The target is quinone reductase from Escherichia coli O157:H7.

Target sequence: MSEKLQVVTLLGSLRKGSFNGMVARTLPKIAPASMEVNALPSIADIPLYDADVQQEEGFPATVEALAEQIRQADGVVIVTPEYNYSVPGGLKNAIDWLSRLPDQPLAGKPVLIQTSSMGVIGGARCQYHLRQILVFLDAMVMNKPEFMGGVIQNKVDPQTGEVIDQGTLDHLTGQLTAFGEFIQRVKI

The site combines helices, loops and a short stretch of strand. The starting binder, a helical miniprotein of 68 residues, has this sequence: RERTPELQAHIDRYAELAYEFLRLAAGDASMAERYAALREVERLEAEMKEKFGLDDEEFNELYPDYEF

Backbone model:
Amino acid sequence: MSEKLQVVTLLGSLRKGSFNGMVARTLPKIAPASMEVNALPSIADIPLYDADVQQEEGFPATVEALAEQIRQADGVVIVTPEYNYSVPGGLKNAIDWLSRLPDQPLAGKPVLIQTSSMGVIGGARCQYHLRQILVFLDAMVMNKPEFMGGVIQNKVDPQTGEVIDQGTLDHLTGQLTAFGEFIQRVKI
Amino acid sequence: RERTPELQAHIDRYAELAYEFLRLAAGDASMAERYAALREVERLEAEMKEKFGLDDEEFNELYPDYEF
């Protein structure tokens, strides 16, 4: 039986070169030794939520696969940009589908939020909207410390597609360490 | 966008408020403190956009991707 915490990343942006994709890709490399970080499948192929589709056809296989991986994980890190001061539509759509599942996988799940943007406050508005959404899903969102990666384009290496700013790496590492402790606390 | 002295003073003040918010968010500050700091940041951003006729893209370009 693994002694490492199993943490999965849920990426809110779809495009290949996204800055939040670079943040997410960095996390496995800086995670504490007690934690393993793996990416969830892309949310790009999840159809728009439609209650008629759910009733007539059930849940898309992509939603069921996503849910199963979340259920198996000890914690989820949501890594997302801010679109139009809020949560990206694709991310919200994935959450909408997950919320409809019986025994939905975010209930009671430890969750960490990370936002980054080209703006100075690093997606803070999205992060606080997302906290309210996750209250409704009964998720256990860690309240502090928060990560807002402002001016993120200056903190990544476009060649490697990873975070290189040492201050940013230190904050992410500290936040992941705190998240590991948070997960252990709520398991008991 | 041309950086007049008046615009530069606002840019500097916004950076101070944003840094204070980010410092509070990265640390142990209460949610009430973090929200209050964020509201001040948003208030100044709105004032700057109105006063200097900036859209969102122009505003974000004031905080140079290449100069800080």
């Amino acid at each position: 039986m693994s002694e490492k915490l199993q943490v999965v990343t849920l990426l809110g942006s779809l495009r290949k070169g996204s800055f939040n994709g670079m943040v997410a890709r960095t996390l496995p490399k800086i995670a504490p030794a007690s934690m393993e970080v793996n990416a969830l499948p892309s949310i790009a192929d999840i159809p728009l939520y439609d209650a008629d589709v759910q009733q007539e056809e059930g849940f898309p296989a992509t939603v069921e696969a996503l849910a199963e991986q979340i259920r198996q994980a000890d914690g989820v890190v949501i890594v997302t940009p801010e679109y139009n001061y809020s949560v990206p539509g694709g991310l919200k759509n994935a959450i909408d589908w997950l919320s409809r599942l019986p025994d939905q996988p975010l209930a009671g799940k430890p969750v960490l939020i990370q936002t980054s943007s080209m703006g100075v406050i690093g997606g803070a508005r999205c992060q606080y909207h997302l906290r309210q959404i996750l209250v409704f899903l009964d998720a256990m969102v860690m309240n502090k410390p928060e990560f807002m990666g402002g001016v993120i384009q200056n903190k990544v290496d476009p060649q490697t597609g990873e975070v290189i700013d040492q201050g940013t790496l230190d904050h992410l590492t500290g936040q992941l360490t705190a998240f590991g402790e948070f997960i252990q606390r709520v398991k008991i | 966008r041309e950086r007049t002295p008046e615009l530069q003073a606002h840019i500097d003040r916004y950076a101070e408020l944003a840094y204070e918010f980010l410092r509070l968010a990265a640390g142990d500050a209460s949610m009430a403190e973090r929200y209050a700091a964020l509201r001040e940041v948003e208030r100044l951003e709105a004032e700057m956009k109105e006063k200097f006729g900036l859209d969102d893209e122009e505003f974000n370009e004031l905080y140079p991707d290449y100069e800080f």

On the target, Val120, Ile121, Ala124, Tyr128 and Met148 offer a largely hydrophobic surface, while Tyr85, Arg125, Lys144 and Glu146 supply polar partners. The binder meets them mainly with its first two helices and the connecting loop. All structures and binding outcomes here are in silico predictions, not measurements.

## Mutant 1: A25K and K49W

With A25K in helix 1 and K49W in helix 2, the binder greatly underperforms the starting design in silico. Originally, Ala25 rests against target Met148 and shares a backbone hydrogen bond with target Glu146, while Lys49 hydrogen-bonds to target Tyr85. The mutant cannot be placed reliably, so crowding by the larger side chains is only a possibility. The starting design remains the current lead.

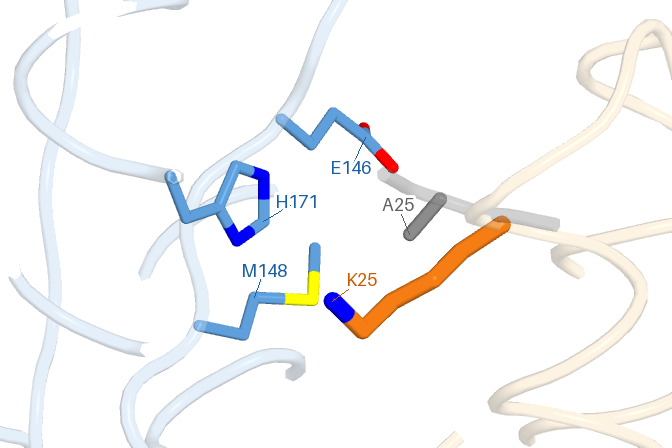
A25K beside target Glu146, Met148 and His171, with the old side chain gray, the new one orange and target residues blue. Here and below, any dashes link polar atoms that lie close in one sampled model; the description keeps to bonds found in a majority of the models.

## Mutant 2: A25S, L44Q and P64V

Together, A25S, L44Q and P64V are expected to help. Ser25 keeps the backbone bond to target Glu146 and adds another hydrogen bond to it, at little cost in size. It gives up packing against target Met148, which binder Leu22 takes over as it leaves target Ile121. In the binder's tail, Val64 forms a backbone hydrogen bond to target Asn154, which proline only grazed. Position 44 has no lasting contact as either residue. Either new bond could contribute, and all three changes pass into the current lead.

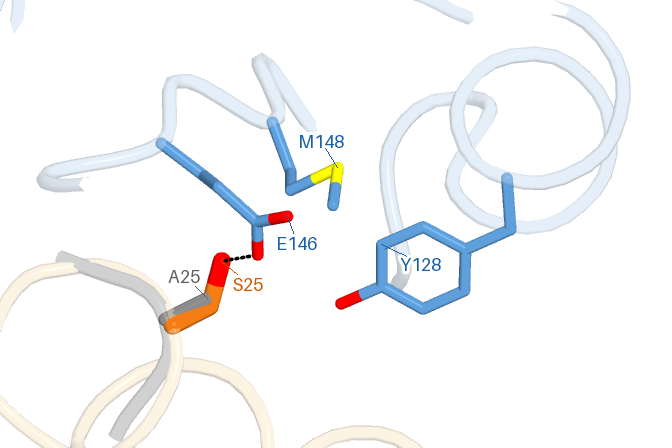
A25S with target Tyr128, Glu146 and Met148.

## Mutant 3: A26G and D28E

The A26G and D28E mutant underperforms in silico and is set aside. Binder position 26 stays at the fringe of the interface, and in the loop Glu28 preserves the salt bridge and backbone bond to target Lys144. The losses lie in helix 2, including the salt bridge from binder Glu42 to target Arg125. A flexible glycine or a longer acid may shift how that helix sits.

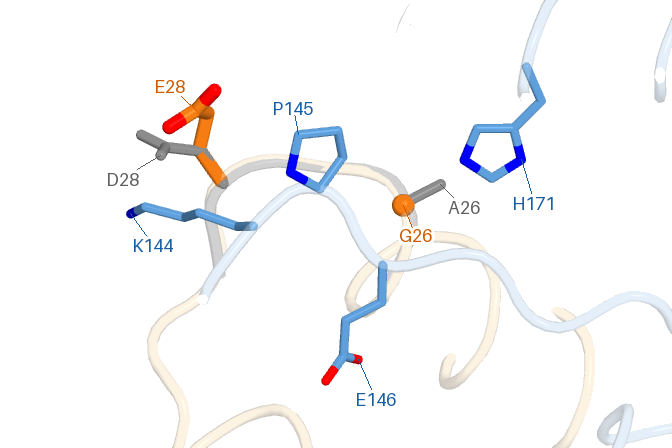
D28E and A26G near target Lys144, Pro145, Glu146 and His171.

## Mutant 4: S25N and M31I

Pairing S25N with M31I is expected to hurt severely. In the current lead, which stands, Ser25 bonds to target Glu146 and Met31 of helix 2 lies against target Tyr128. Asparagine is bulkier than serine and isoleucine less pliable than methionine, but no dependable complex emerges to show which matters.

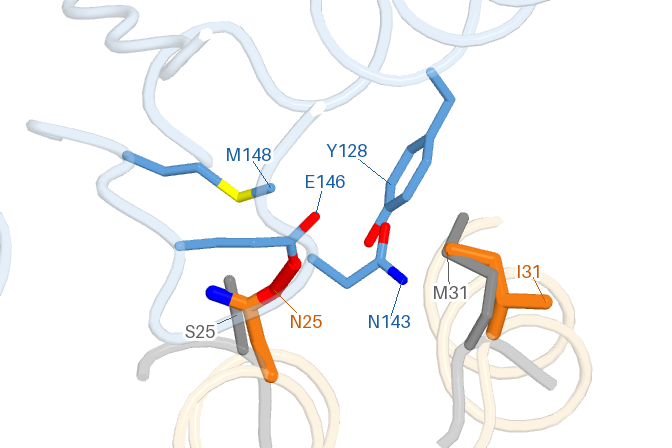
S25N and M31I with target Tyr128, Asn143, Glu146 and Met148.

## Mutant 5: Y14E and K49Y

Carrying Y14E and K49Y, the binder underperforms in silico by a wide margin, and neither change is kept. Tyr14 of helix 1 covers target Val120 in the current lead, whereas Lys49 only brushes target Tyr85. The mutant's placement is uncertain, though a carboxylate would be a poor partner for valine's hydrocarbon side chain.

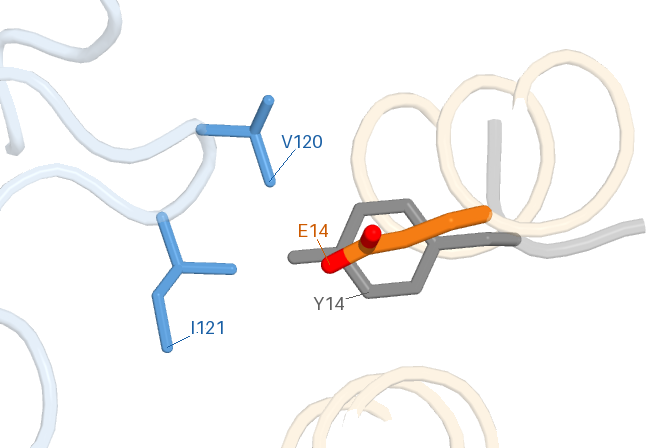
Y14E beside target Val120 and Ile121.

## Mutant 6: S25R and A26G

S25R with A26G is expected to hurt greatly, leaving the current lead in place. Arg25 retains the backbone bond to target Glu146 and reaches target Met148 and His171. Meanwhile, binder Phe21 and Leu22 both lose Met148, and Phe21 also loses target Tyr128. The long side chain seems to gain its contacts by displacing hydrophobic packing, although the glycine may share the cost.

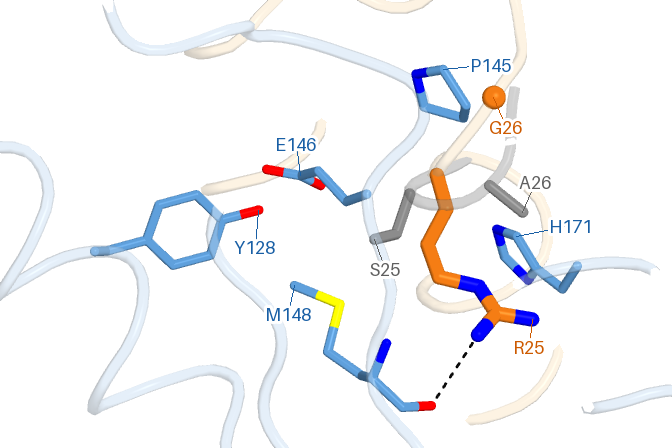
S25R and A26G among target Tyr128, Pro145, Glu146, Met148 and His171.

## Mutant 7: S25H and Y63R

The combination of S25H and Y63R heavily underperforms in silico and is dropped. It replaces the small hydroxyl partner of target Glu146 with a ring, and the helix 3 aromatic against target Val120 with a charge. Either could be disruptive, but the binder's position is too uncertain to tell.

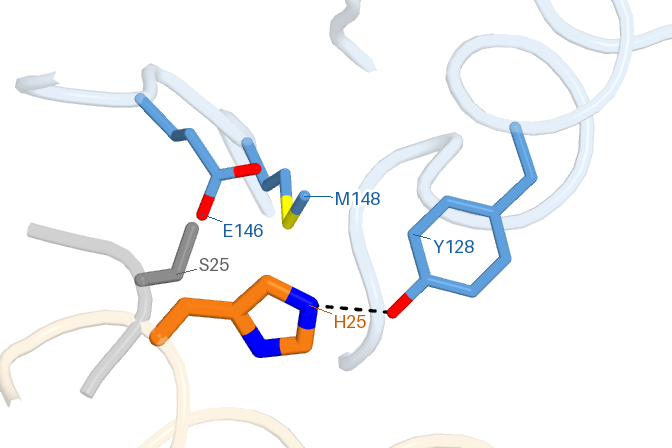
S25H with target Tyr128, Glu146 and Met148.

## Mutant 8: Y14V and E42Y

Y14V and E42Y are expected to hurt badly, so the current lead is retained. Valine has less reach than Tyr14 toward target Val120, and tyrosine cannot reproduce the salt bridge from Glu42 to target Arg125. Without a trustworthy model of the complex, both explanations remain inferences.

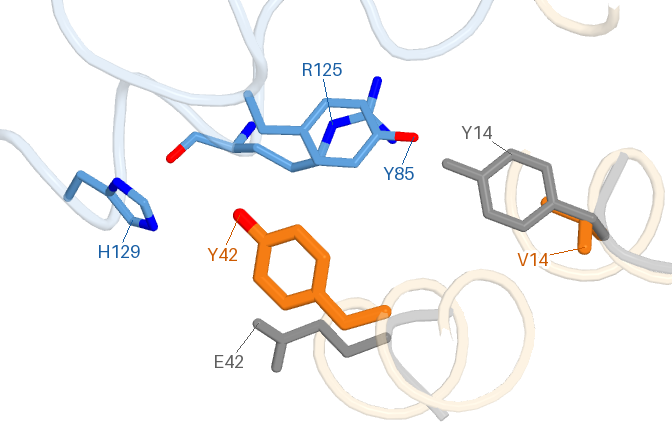
E42Y and Y14V, with the old binder laid onto the new pose and target Tyr85, Arg125 and His129 drawn.

## Mutant 9: F21Y, N60L and Y63W

A mutant bearing F21Y, N60L and Y63W underperforms in silico and goes no further. Phe21 of helix 1 nestles among target Ile121, Ala124, Tyr128 and Met148. Tyr21 hydrogen-bonds to Tyr128 but no longer packs against it or Met148, and binder Ser25 loses its extra bond to target Glu146. In helix 3, Leu60 gains packing with target Met118 and Trp63 stays on target Val120. The added hydroxyl may unsettle the hydrophobic patch, though its effect is not isolated.

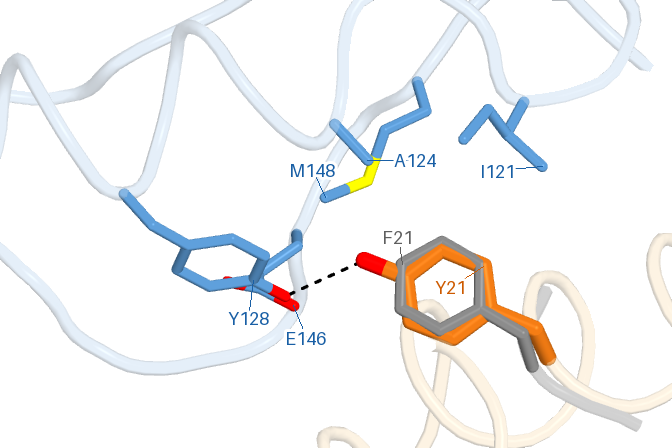
F21Y among target Ile121, Ala124, Tyr128, Glu146 and Met148.

## Mutant 10: D28T and N60F

Introducing D28T and N60F is expected to hurt, and the current lead stays. Thr28 keeps the backbone bond to target Lys144 but, being neutral, forfeits aspartate's salt bridge. Phe60 settles against target Gly119, which asparagine hardly reached. That packing apparently fails to offset losses that also include binder Leu22's contact with target Met148.

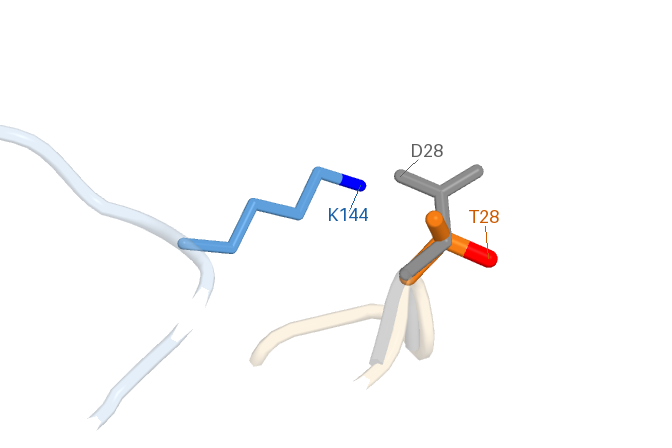
D28T beside target Lys144.

## Mutant 11: Y14D, E42D and V64M

With Y14D, E42D and V64M, the binder sharply underperforms in silico, and none is adopted. Asp14 almost loses touch with target Val120. The shorter Asp42 keeps the salt bridge to target Arg125 but not the packing, while Met64 preserves the backbone bond to target Asn154. Loss of the ring at binder position 14 is a plausible cause, consistent with the glutamate and valine mutants.

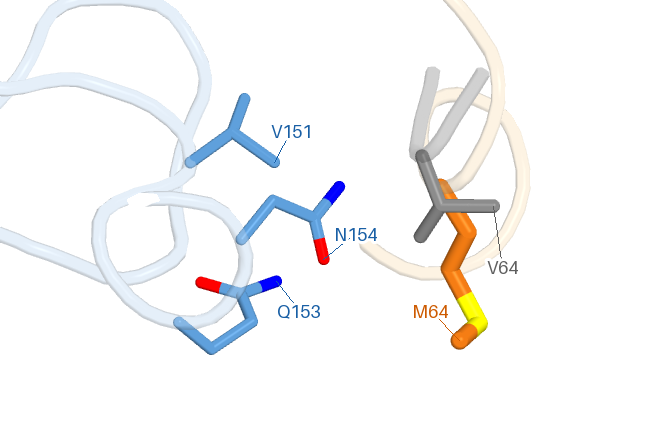
V64M near target Val151, Gln153 and Asn154.

## Mutant 12: Y35L and Y63F

The Y35L and Y63F mutant outperforms the current lead in silico and replaces it. Leu35 of helix 2 lies against target Tyr128 and Phe63 against target Val120, just as the tyrosines did. Purely nonpolar side chains may suit these surfaces by sparing a hydroxyl the loss of water, but the unchanged contacts do not explain the gain.

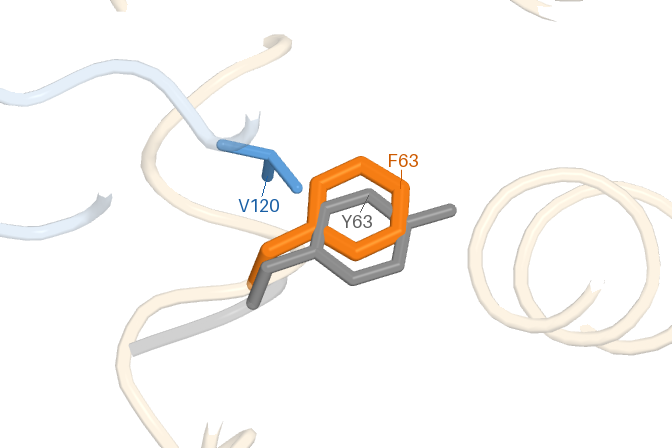
Y63F beside target Val120.

## Mutant 13: S25A and K49H

S25A together with K49H is expected to hurt, and both are discarded. Ala25 regains target Met148 but loses serine's extra bond to target Glu146. His49 drops the hydrogen bond that lysine makes to target Tyr85 in the current lead. The result fits a useful role for these polar contacts without separating them.

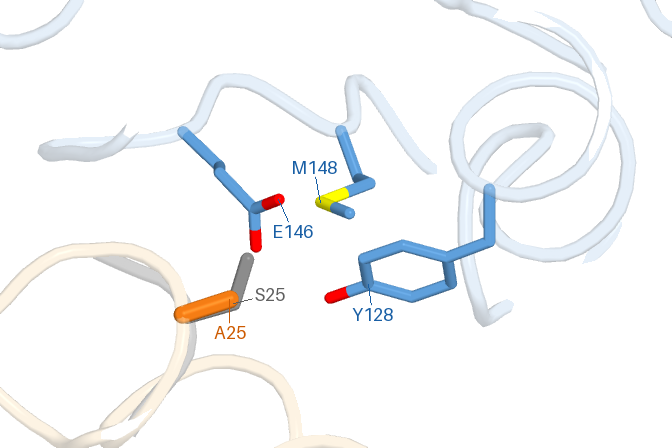
S25A with target Tyr128, Glu146 and Met148.

## Mutant 14: A15I and A29G

Adding A15I and A29G is expected to help, and both join the current lead. Position 15 in helix 1 makes no persistent target contact, and loop position 29 only skims target Lys144, before and after. The contacts offer no explanation, though an effect on the binder's own fold is possible.

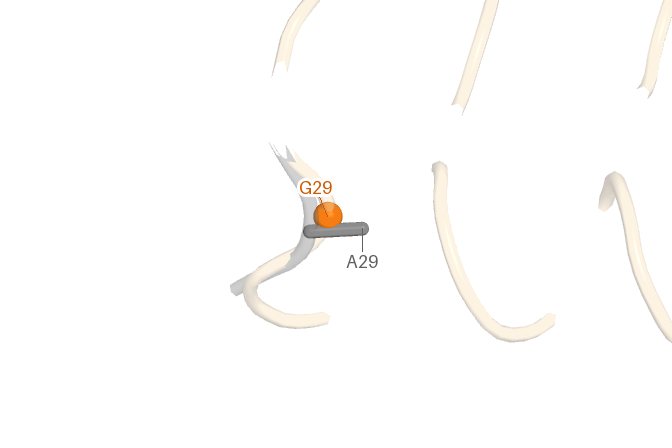
A29G, with no target residue close enough to be drawn.

## What the predictions favor

The best design carries A15I, A25S, A29G, Y35L, L44Q, Y63F and P64V. It far outperforms the start in silico, with a confidently predicted interface.

Final sequence: RERTPELQAHIDRYIELAYEFLRLSAGDGSMAERLAALREVERQEAEMKEKFGLDDEEFNELFVDYEF

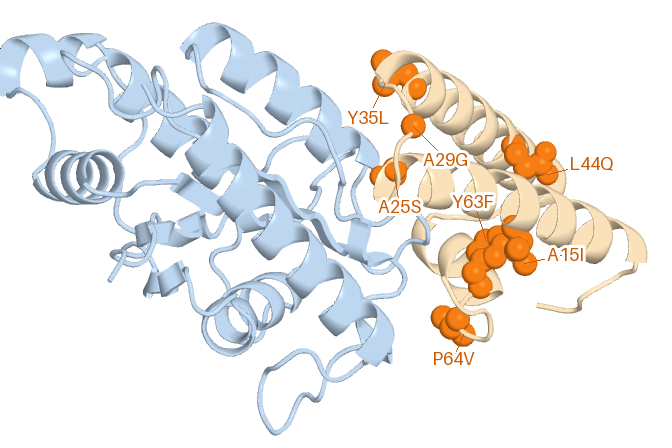
The whole final complex, with the target pale blue, the binder pale orange and side chains that differ from the start as orange spheres.

Because every mutant combines changes, preferences at single positions are inferred. The predictions favor hydrophobic cover from the binder: Tyr14 and Phe63 over target Val120, Phe21 in the patch around target Ile121 and Met148, and Met31, Leu35 and Leu38 against target Tyr128. At binder position 25 they favor a small residue, preferably serine, bonded to target Glu146.

Around this core they favor complementary polar groups: binder Asp28 for target Lys144, Arg34 for target Glu146, Glu42 and Glu45 for target Arg125, Lys49 for target Tyr85, and a backbone bond from position 64 to target Asn154. They disfavor designs with larger residues at 25, acidic or small residues at 14, or rings at 49, and those that gain peripheral contacts at the expense of Phe21's packing or an existing salt bridge.